# Shaping a minibinder against a protein-disulfide reductase

The target, a protein-disulfide reductase from Rhabditomorpha (possibly one domain of it): MYLDFSKHTPLFTMLAKSLLQIIALYFSAMWCPSCRQFTPKLARFYQSLKEAGKNLEIVLVSRDREDEDLKEYLVDHCGGWLAIPFGDERIQEYLAKYEVPTIPALKVLKPDGSILIADARNQVQEKGRDDPVKLFEEWEKQYNE

The starting minibinder, 94 residues long: SESYLKEAEEVIRSGEKHPQAREALDQLREEMKRLGMSEEDMEELLRAYKVFALVMLKRKEEYEKQGLSREEKLREFEKMFDQAIRELREKARQ

In silico complex, binder last:
């Protein structure tokens, strides 16, 4: 081992915090009108949680048909979260595994990758504006059970 | 518990995939690029960090059964990192 890991403590901290994030998969596409209406609400919710120091991470699972559309959606319309790269096998794998018949869909995952909250889109739309931290704490309580 | 190196060998041998590790390591790779690291240095460091991530995920399952808070889990991860660094440095001297 030739590298001095002590100089990389911030990278370790970043890794450790990333492994403790509660993950939500966001199934969406730029071509989808209802997704375009919901995404700003999700972005506001996500930013409020980040400002409050909450450990939610959103991963876009895009149904866009071109890499350029995915990148434009992620950069110009999304809330600063992550995305599965265009063409990655995980896109079709997750669509099948989580049984996503319509978009937009938001699925909060348990630590083992199974679904914790299947209807999180509706919850964010109904409760996410007025008290985003309270809604997330409800998810977090279930996550830690 | 046992040493970090023994636990690392066990997780490597199991070969189990961990989607959370994959996501976290992708984020780490992007940060290393922003820091201006060479491709060779990034690849070497990511191999080590992949093992850290796998050991942390195995321990995370146990900590969750114990009911540890997020802050307590982060502190345990910091302890694991310090232990890992000590053991890796000791091995390199041999």
């Amino acid at each position: 081992m030739y590298l001095d890991f002590s100089k990389h403590t911030p990278l370790f901290t970043m890794l450790a915090k990333s492994l403790l994030q509660i993950i939500a998969l966001y199934f969406s596409a730029m071509w989808c009108p209802s997704c375009r209406q919901f995404t700003p609400k999700l972005a506001r919710f996500y930013q409020s949680l980040k400002e409050a120091g909450k450990n939610l991470e959103i991963v876009l699972v895009s149904r866009d048909r071109e890499d350029e559309d995915l990148k434009e959606y992620l950069v110009d319309h999304c809330g600063g979260w992550l995305a599965i790269p265009f063409g990655d096998e995980r896109i079709q794998e997750y669509l099948a595994k989580y049984e996503v018949p319509t978009i937009p869909a938001l699925k909060v995952l348990k630590p083992d990758g199974s679904i914790l909250i299947a209807d999180a889109r509706n919850q964010v739309q109904e409760k996410g504006r007025d008290d985003p931290v309270k809604l997330f704490e409800e998810w977090e309580k279930q996550y830690n059970e | 518990s046992e040493s970090y190196l023994k636990e690392a060998e066990e997780v490597i041998r199991s070969g189990e995939k961990h989607p959370q590790a994959r996501e976290a390591l992708d984020q780490l790779r992007e940060e290393m690029k922003r820091l201006g690291m060479s491709e060779e240095d990034m690849e070497e460091l990511l191999r080590a960090y992949k093992v850290f991530a796998l050991v942390m995920l195995k321990r995370k399952e146990e900590y969750e059964k114990q009911g540890l808070s997020r802050e307590e889990k982060l502190r345990e991860f910091e302890k694991m990192f310090d232990q890992a660094i000590r053991e890796l440095r000791e091995k390199a001297r041999q």

The site centres on a largely helical stretch near the target's N-terminus, where F5, L11, F12, M14, L15, L19 and L20 offer a hydrophobic surface. Nearby lie target V59, L82, R90, P111 and Y143. The binder faces this site with helices 2, 3 and 4.

All structures here are computed, so read every effect on binding as a prediction, not a measurement. Each step alters the parent, meaning the best design so far, and is compared with it.

## The hydrophobic centre and the approach to helix 2

Q: Step 1 changes M to F at position 56 in helix 3 and K to F at position 73 in helix 4. How does the design fare?

A: It comes out far behind in the prediction, and the parent stays. In the parent, binder M56 nestles among target F12, L15, A16 and L19, while binder K73 lies against target L20. The variant cannot be placed reliably on the target. Rigid rings may fit poorly where flexible chains sit, but neither change is tested alone.

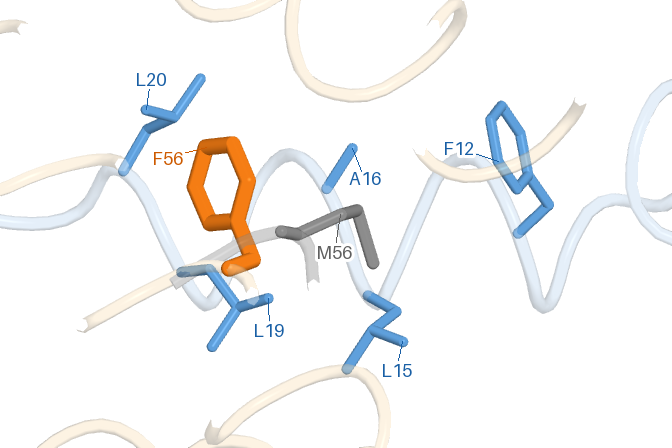
M to F at position 56, with the old side chain gray, the new one orange, and target F12, L15, A16, L19 and L20 blue. Throughout, dashed lines are the polar contacts of just the one model drawn; the text follows the consensus of the predictions, so the two can differ.

Q: What follows in step 2 from changing H to N at position 18, in a binder loop?

A: The modelled interaction gets much stronger, and this becomes the parent. Binder H18 has no stable partner, whereas N18 hydrogen-bonds to the backbone of target P111. Neighbouring binder P19 also gains contact with target Y94, suggesting that the small amide anchors the start of helix 2.

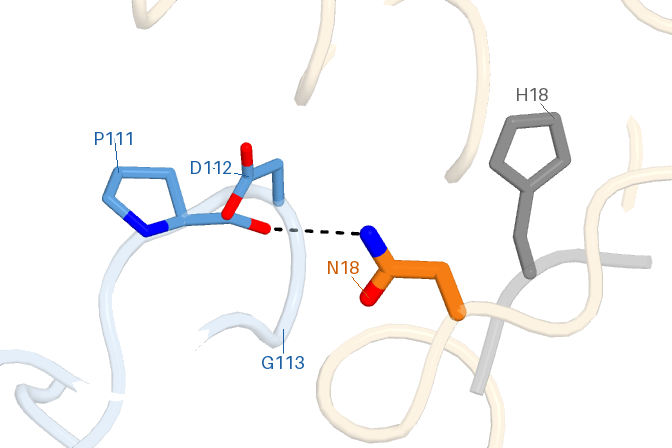
H to N at position 18, beside target P111, D112 and G113.

Q: Step 3 combines E to I at position 23 in helix 2 with F to M at position 52 in helix 3. What happens?

A: The result is a large predicted gain, and both changes carry forward. Binder position 23 gives up a salt bridge to target R90 but stays against target V59, a nonpolar neighbour that plausibly suits isoleucine better. At binder position 52, contact shifts from target F5 to F12. Either change, or both, could supply the benefit.

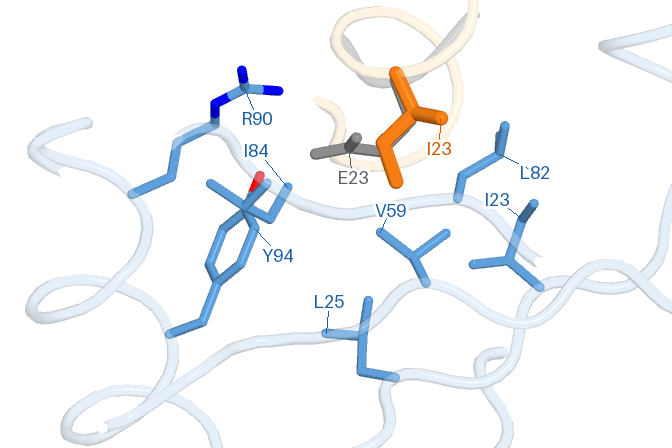
E to I at position 23, among target I23, L25, V59, L82, I84, R90 and Y94.

## Along helix 2 and its neighbours

Q: Within helix 2, step 4 changes A to L at position 21 and Q to F at position 27. Where does it land?

A: Far behind the parent in the prediction. Binder position 21 only grazes target L19 with either side chain. Binder Q27 hydrogen-bonds to target S18 and touches L82, and phenylalanine trades both for target M14. Losing that polar link may matter, although added bulk at position 21 could contribute.

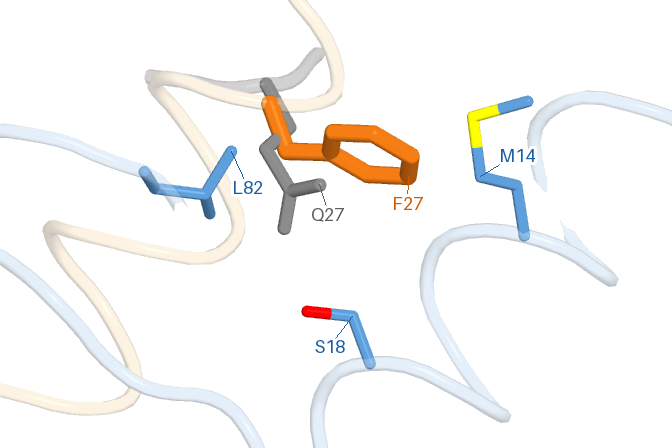
Q to F at position 27, near target M14, S18 and L82.

Q: Does D to G at position 26, the only change in step 5, make a difference?

A: Predicted binding is about the same, so the parent stays. Binder D26 forms a salt bridge with target R90, while glycine makes no lasting contact. The bridge seems to add little, as is common when water competes for the charges.

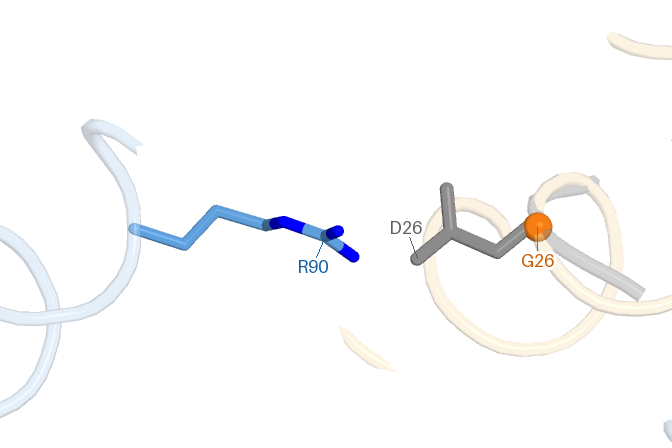
D to G at position 26, opposite target R90.

Q: Step 6 pairs Q to Y at position 20 in helix 2 with E to L at position 64 in helix 3. What is the effect?

A: The pair is predicted to impair binding and is dropped. Binder Q20 hydrogen-bonds to the target backbone at S18, L19 and Q21, whereas tyrosine bonds to it at I23 and L109. Binder L64 settles against target Y143, which E64 only brushes. Leaving the original backbone bonds may be the cost, but this step cannot separate the changes.

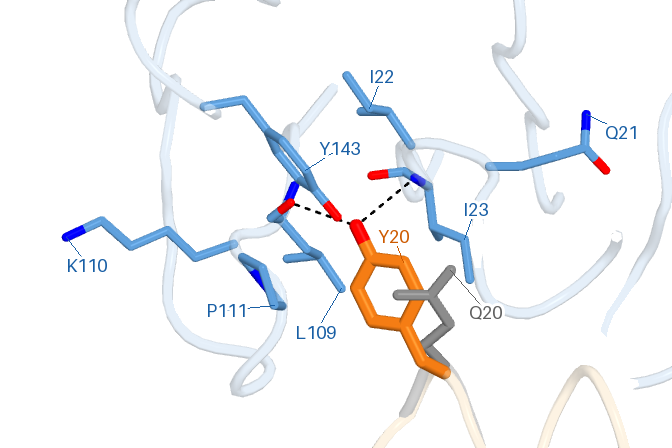
Q to Y at position 20, with target Q21, I23, L109, K110 and P111.

Q: How does M to V at position 32, farther along helix 2, play out in step 7?

A: The prediction hardly moves, and M32 remains in the binder. Both side chains reach target L11, so a shorter hydrophobic group appears sufficient here.

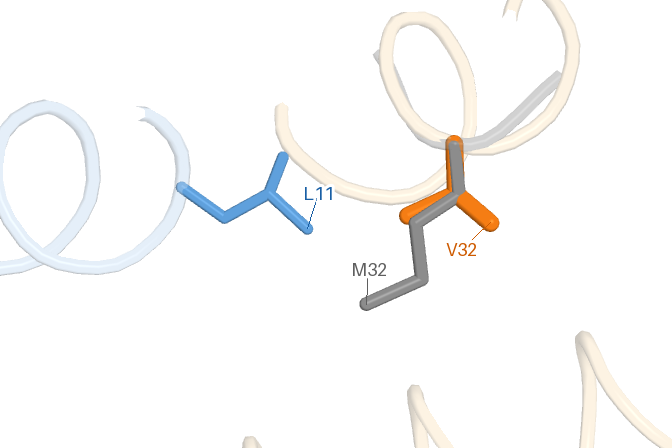
M to V at position 32, next to target L11.

Q: Step 8 changes Q to R at position 20 and, in helix 4, R to M at position 89. What results?

A: The modelled interaction gets much weaker, so neither is kept. Binder R20 retains backbone bonds to target L19 and Q21 and adds a bond to Y143, but loses the one to S18. Binder K60 also loses its bond to the target L19 backbone. Position 89 has no steady contact in either model, which points tentatively to the long, charged arginine disturbing the arrangement around target L19.

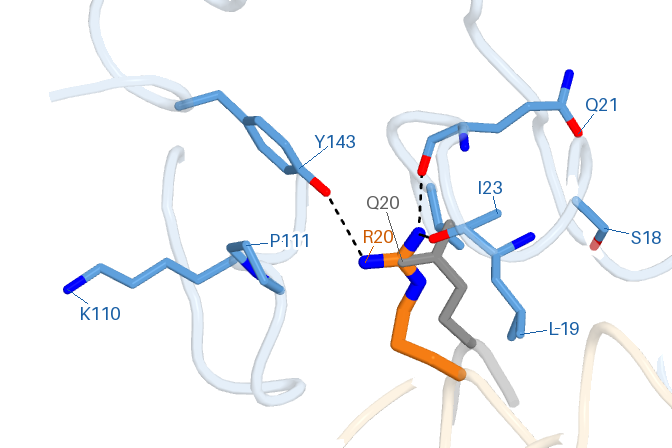
Q to R at position 20, with target S18, L19, Q21, I23 and Y143.

## Facing the target's N-terminal stretch

Q: In step 9, helix 3 receives L to E at position 45. How does binding respond?

A: It holds level in the prediction, and the parent is unchanged. Binder L45 touches target H8, while glutamate touches target L3 instead. Accepting a charge suggests that this position is partly exposed to water.

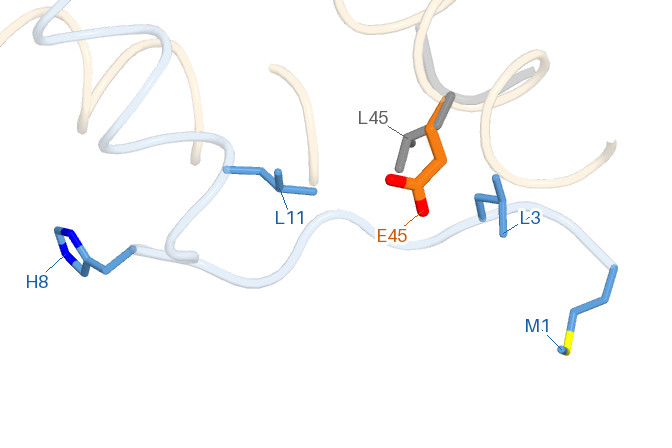
L to E at position 45, near target M1, L3, H8 and L11.

Q: What about step 10, with Q to E at position 27 and F to R at position 81 in helix 4?

A: Expected affinity is about the same, and neither carries forward. Binder E27 preserves the hydrogen bond to target S18 and the contact with L82, consistent with its glutamine-like shape. Binder R81 loses target F5 but still meets F12, perhaps because arginine's long stem and flat tip partly replace the ring.

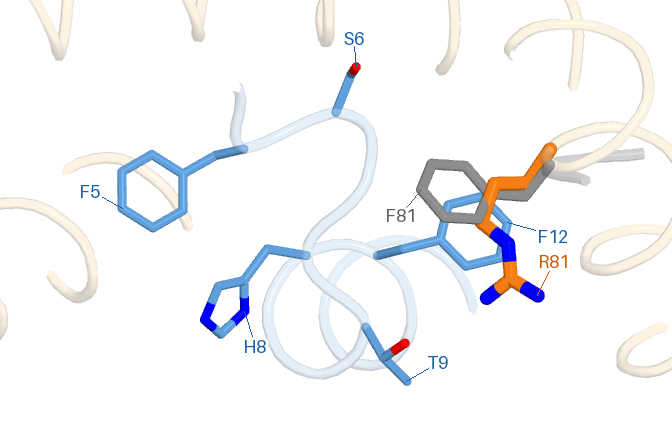
F to R at position 81, with target F5, S6, H8, T9 and F12.

Q: Step 11 changes A to I at position 24 in helix 2. What does the larger side chain do?

A: It is expected to reduce affinity, so alanine stays. Binder A24 skims target L15, S18 and L19, and isoleucine rests firmly on S18 and L19. However, binder Q20 loses both its packing and its backbone bond with target L19. The extra bulk seems to displace a more useful neighbour.

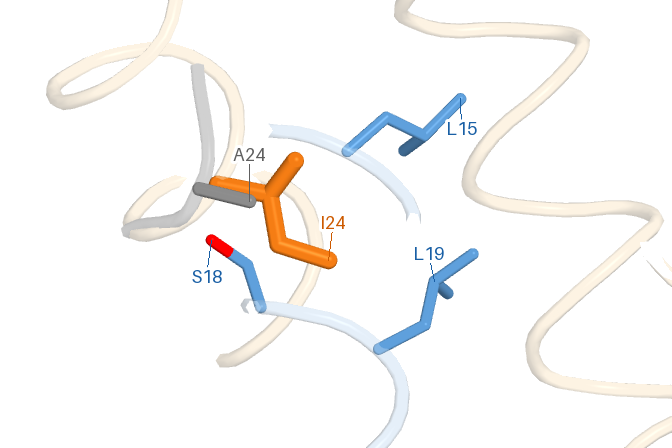
A to I at position 24, against target L15, S18 and L19.

## The flanks of the interface

Q: Step 12 brings R to D at position 22 in helix 2 and E to I at position 64 in helix 3. How does it compare?

A: It comes out ahead in the prediction and becomes the parent. Binder R22 forms salt bridges with target E89 and E93 but sits close to the positive R90. Aspartate gives up those bridges and removes the repulsion while still touching target R90. Binder I64 fits against target P111, Y143 and N144, which glutamate scarcely reaches. Charge relief and closer packing are both plausible causes.

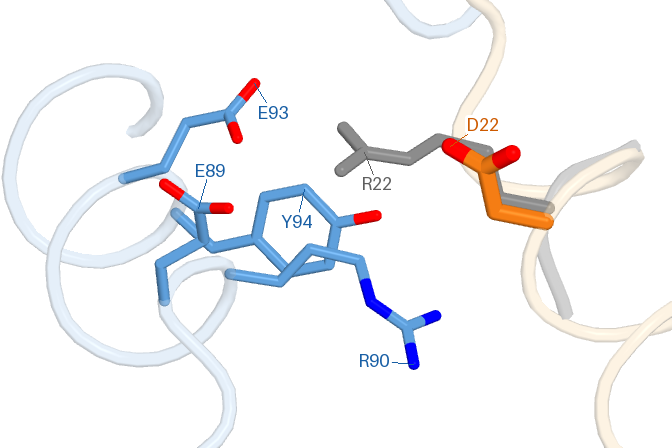
R to D at position 22, near target E89, R90, E93 and Y94.

Q: Step 13 changes D to P at position 22 and E to K at position 31, both in helix 2. What is the outcome?

A: A large predicted loss leaves the parent in place. There, binder D22 touches target R90, and binder E31 lies along target L11 and M14. The variant has no trustworthy bound arrangement to inspect. Proline may distort the helix, or the charge reversal may be unfavourable.

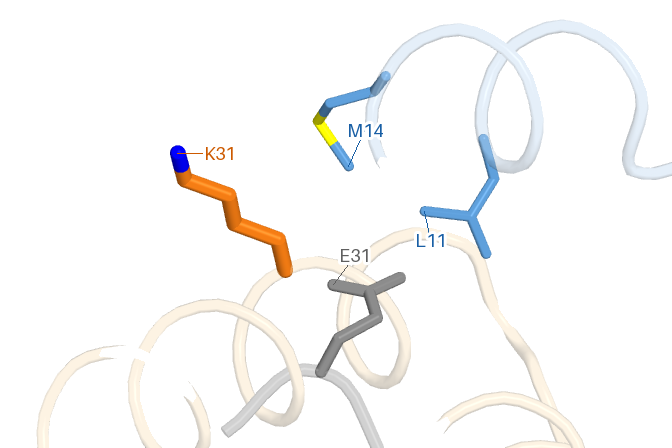
E to K at position 31, beside target L11 and M14.

Q: What comes of step 14, with E to Q at position 31 and E to Q at position 78 in helix 4?

A: The modelled interaction is essentially unchanged, as is the parent. Binder Q31 keeps target L11 and M14, and binder position 78 remains at the fringe of target F12. Neither negative charge appears necessary.

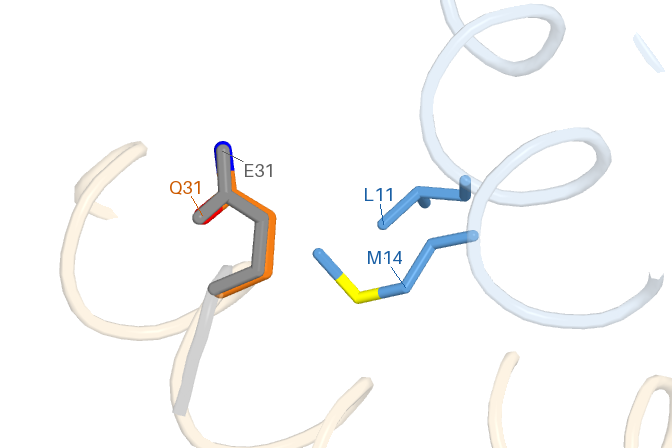
E to Q at position 31, beside target L11 and M14.

Q: Step 15 combines Q to Y at position 20 with L to E at position 45. How do they fare together?

A: They draw level with the parent in the prediction and are not kept. Binder Y20 again swaps glutamine's backbone bonds for ones to target I23 and L109. Binder position 45 loses target F5 and nearly leaves H8. Tyrosine is therefore tolerated in this setting, so the loss in step 6 cannot simply be assigned to it. The contacts do not explain the difference.

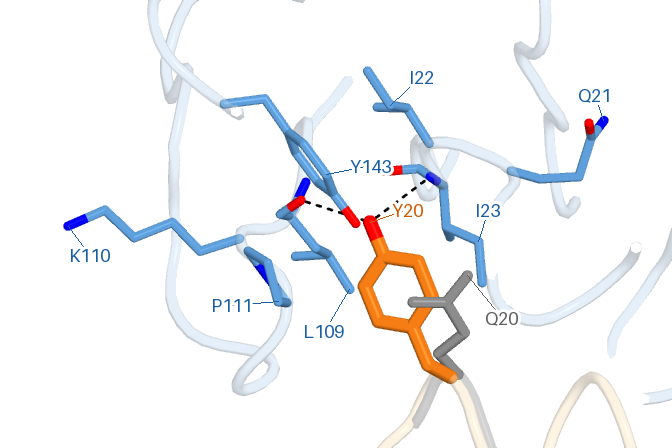
Q to Y at position 20, with target I22, I23, L109, K110 and P111.

## Helices 3 and 4 around target F5

Q: In helix 4, step 16 changes F to R at position 81 and I to V at position 85. What follows?

A: No clear gain or loss is predicted, and the parent stays. Binder R81 meets target F5 and F12 as phenylalanine does, while binder V85 keeps target F5 but loses S6. Continued cover of the target's rings may account for the tolerance.

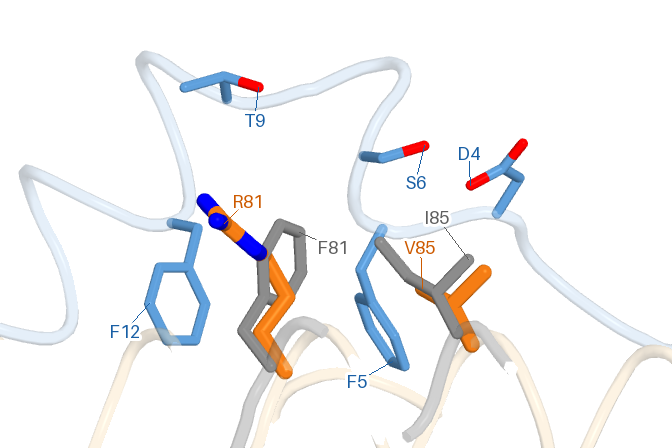
F to R at position 81 and I to V at position 85, with target D4, F5, S6, T9 and F12.

Q: Step 17 joins L to E at position 45 with L to Y at position 88 in helix 4. Does the balance shift?

A: Predicted affinity stays about the same, and neither change is adopted. Binder E45 leaves target F5, touches Y2 and hydrogen-bonds to H8. Binder Y88 loses leucine's contact with target F5 without finding another. The new interactions may offset the lost ones, or all may be minor.

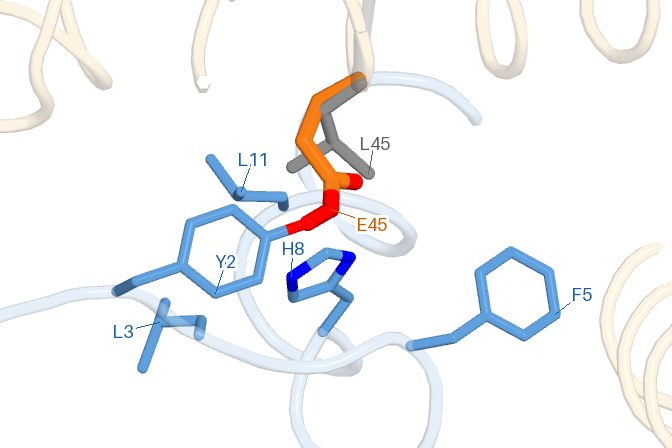
L to E at position 45, near target Y2, L3, F5, H8 and L11.

## The whole interface

The best design is the parent from step 12, far ahead of the start in the prediction. It carries H to N at position 18, R to D at position 22, E to I at position 23, F to M at position 52 and E to I at position 64.

Its sequence: SESYLKEAEEVIRSGEKNPQADIALDQLREEMKRLGMSEEDMEELLRAYKVMALVMLKRKEEYIKQGLSREEKLREFEKMFDQAIRELREKARQ

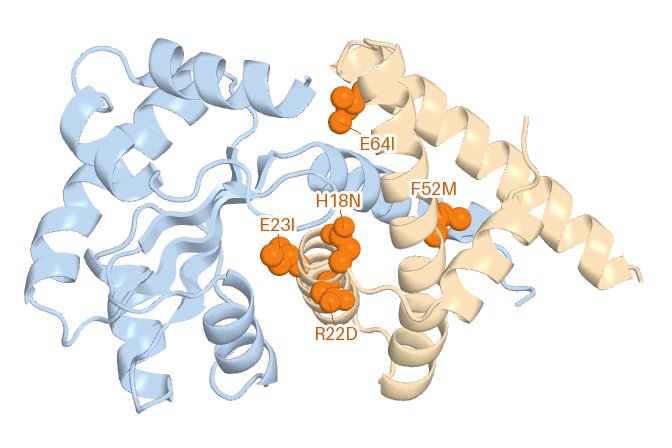
The final complex, with the target pale blue, the binder pale orange and side chains that differ from the start as orange spheres.

What does this target want? The predictions favor a hydrophobic face bordered by well-placed hydrogen bonds. Binder L28, Y49, M52, M56, L57, F77 and F81 cover the target's nonpolar stretch from F5 to L20, though several are never varied. Binder N18, Q20 and K60 bond to the target backbone, and the small amide at position 18 is the only gain traced to a single change. Glutamine or glutamate at binder position 27 keeps the bond to target S18.

The predictions also favor isoleucine at binder positions 23 and 64, methionine at 52, and aspartate over arginine at 22, each supported only as part of a pair. Binder positions 26, 32, 45, 81, 85 and 88 tolerate the alternatives tried, and position 31 accepts glutamine.

The clearest thing to avoid is bulk at binder position 24. Paired changes with large predicted losses also argue for caution with arginine at 20, leucine at 21 with phenylalanine at 27, proline at 22 with lysine at 31, and phenylalanines at 56 and 73.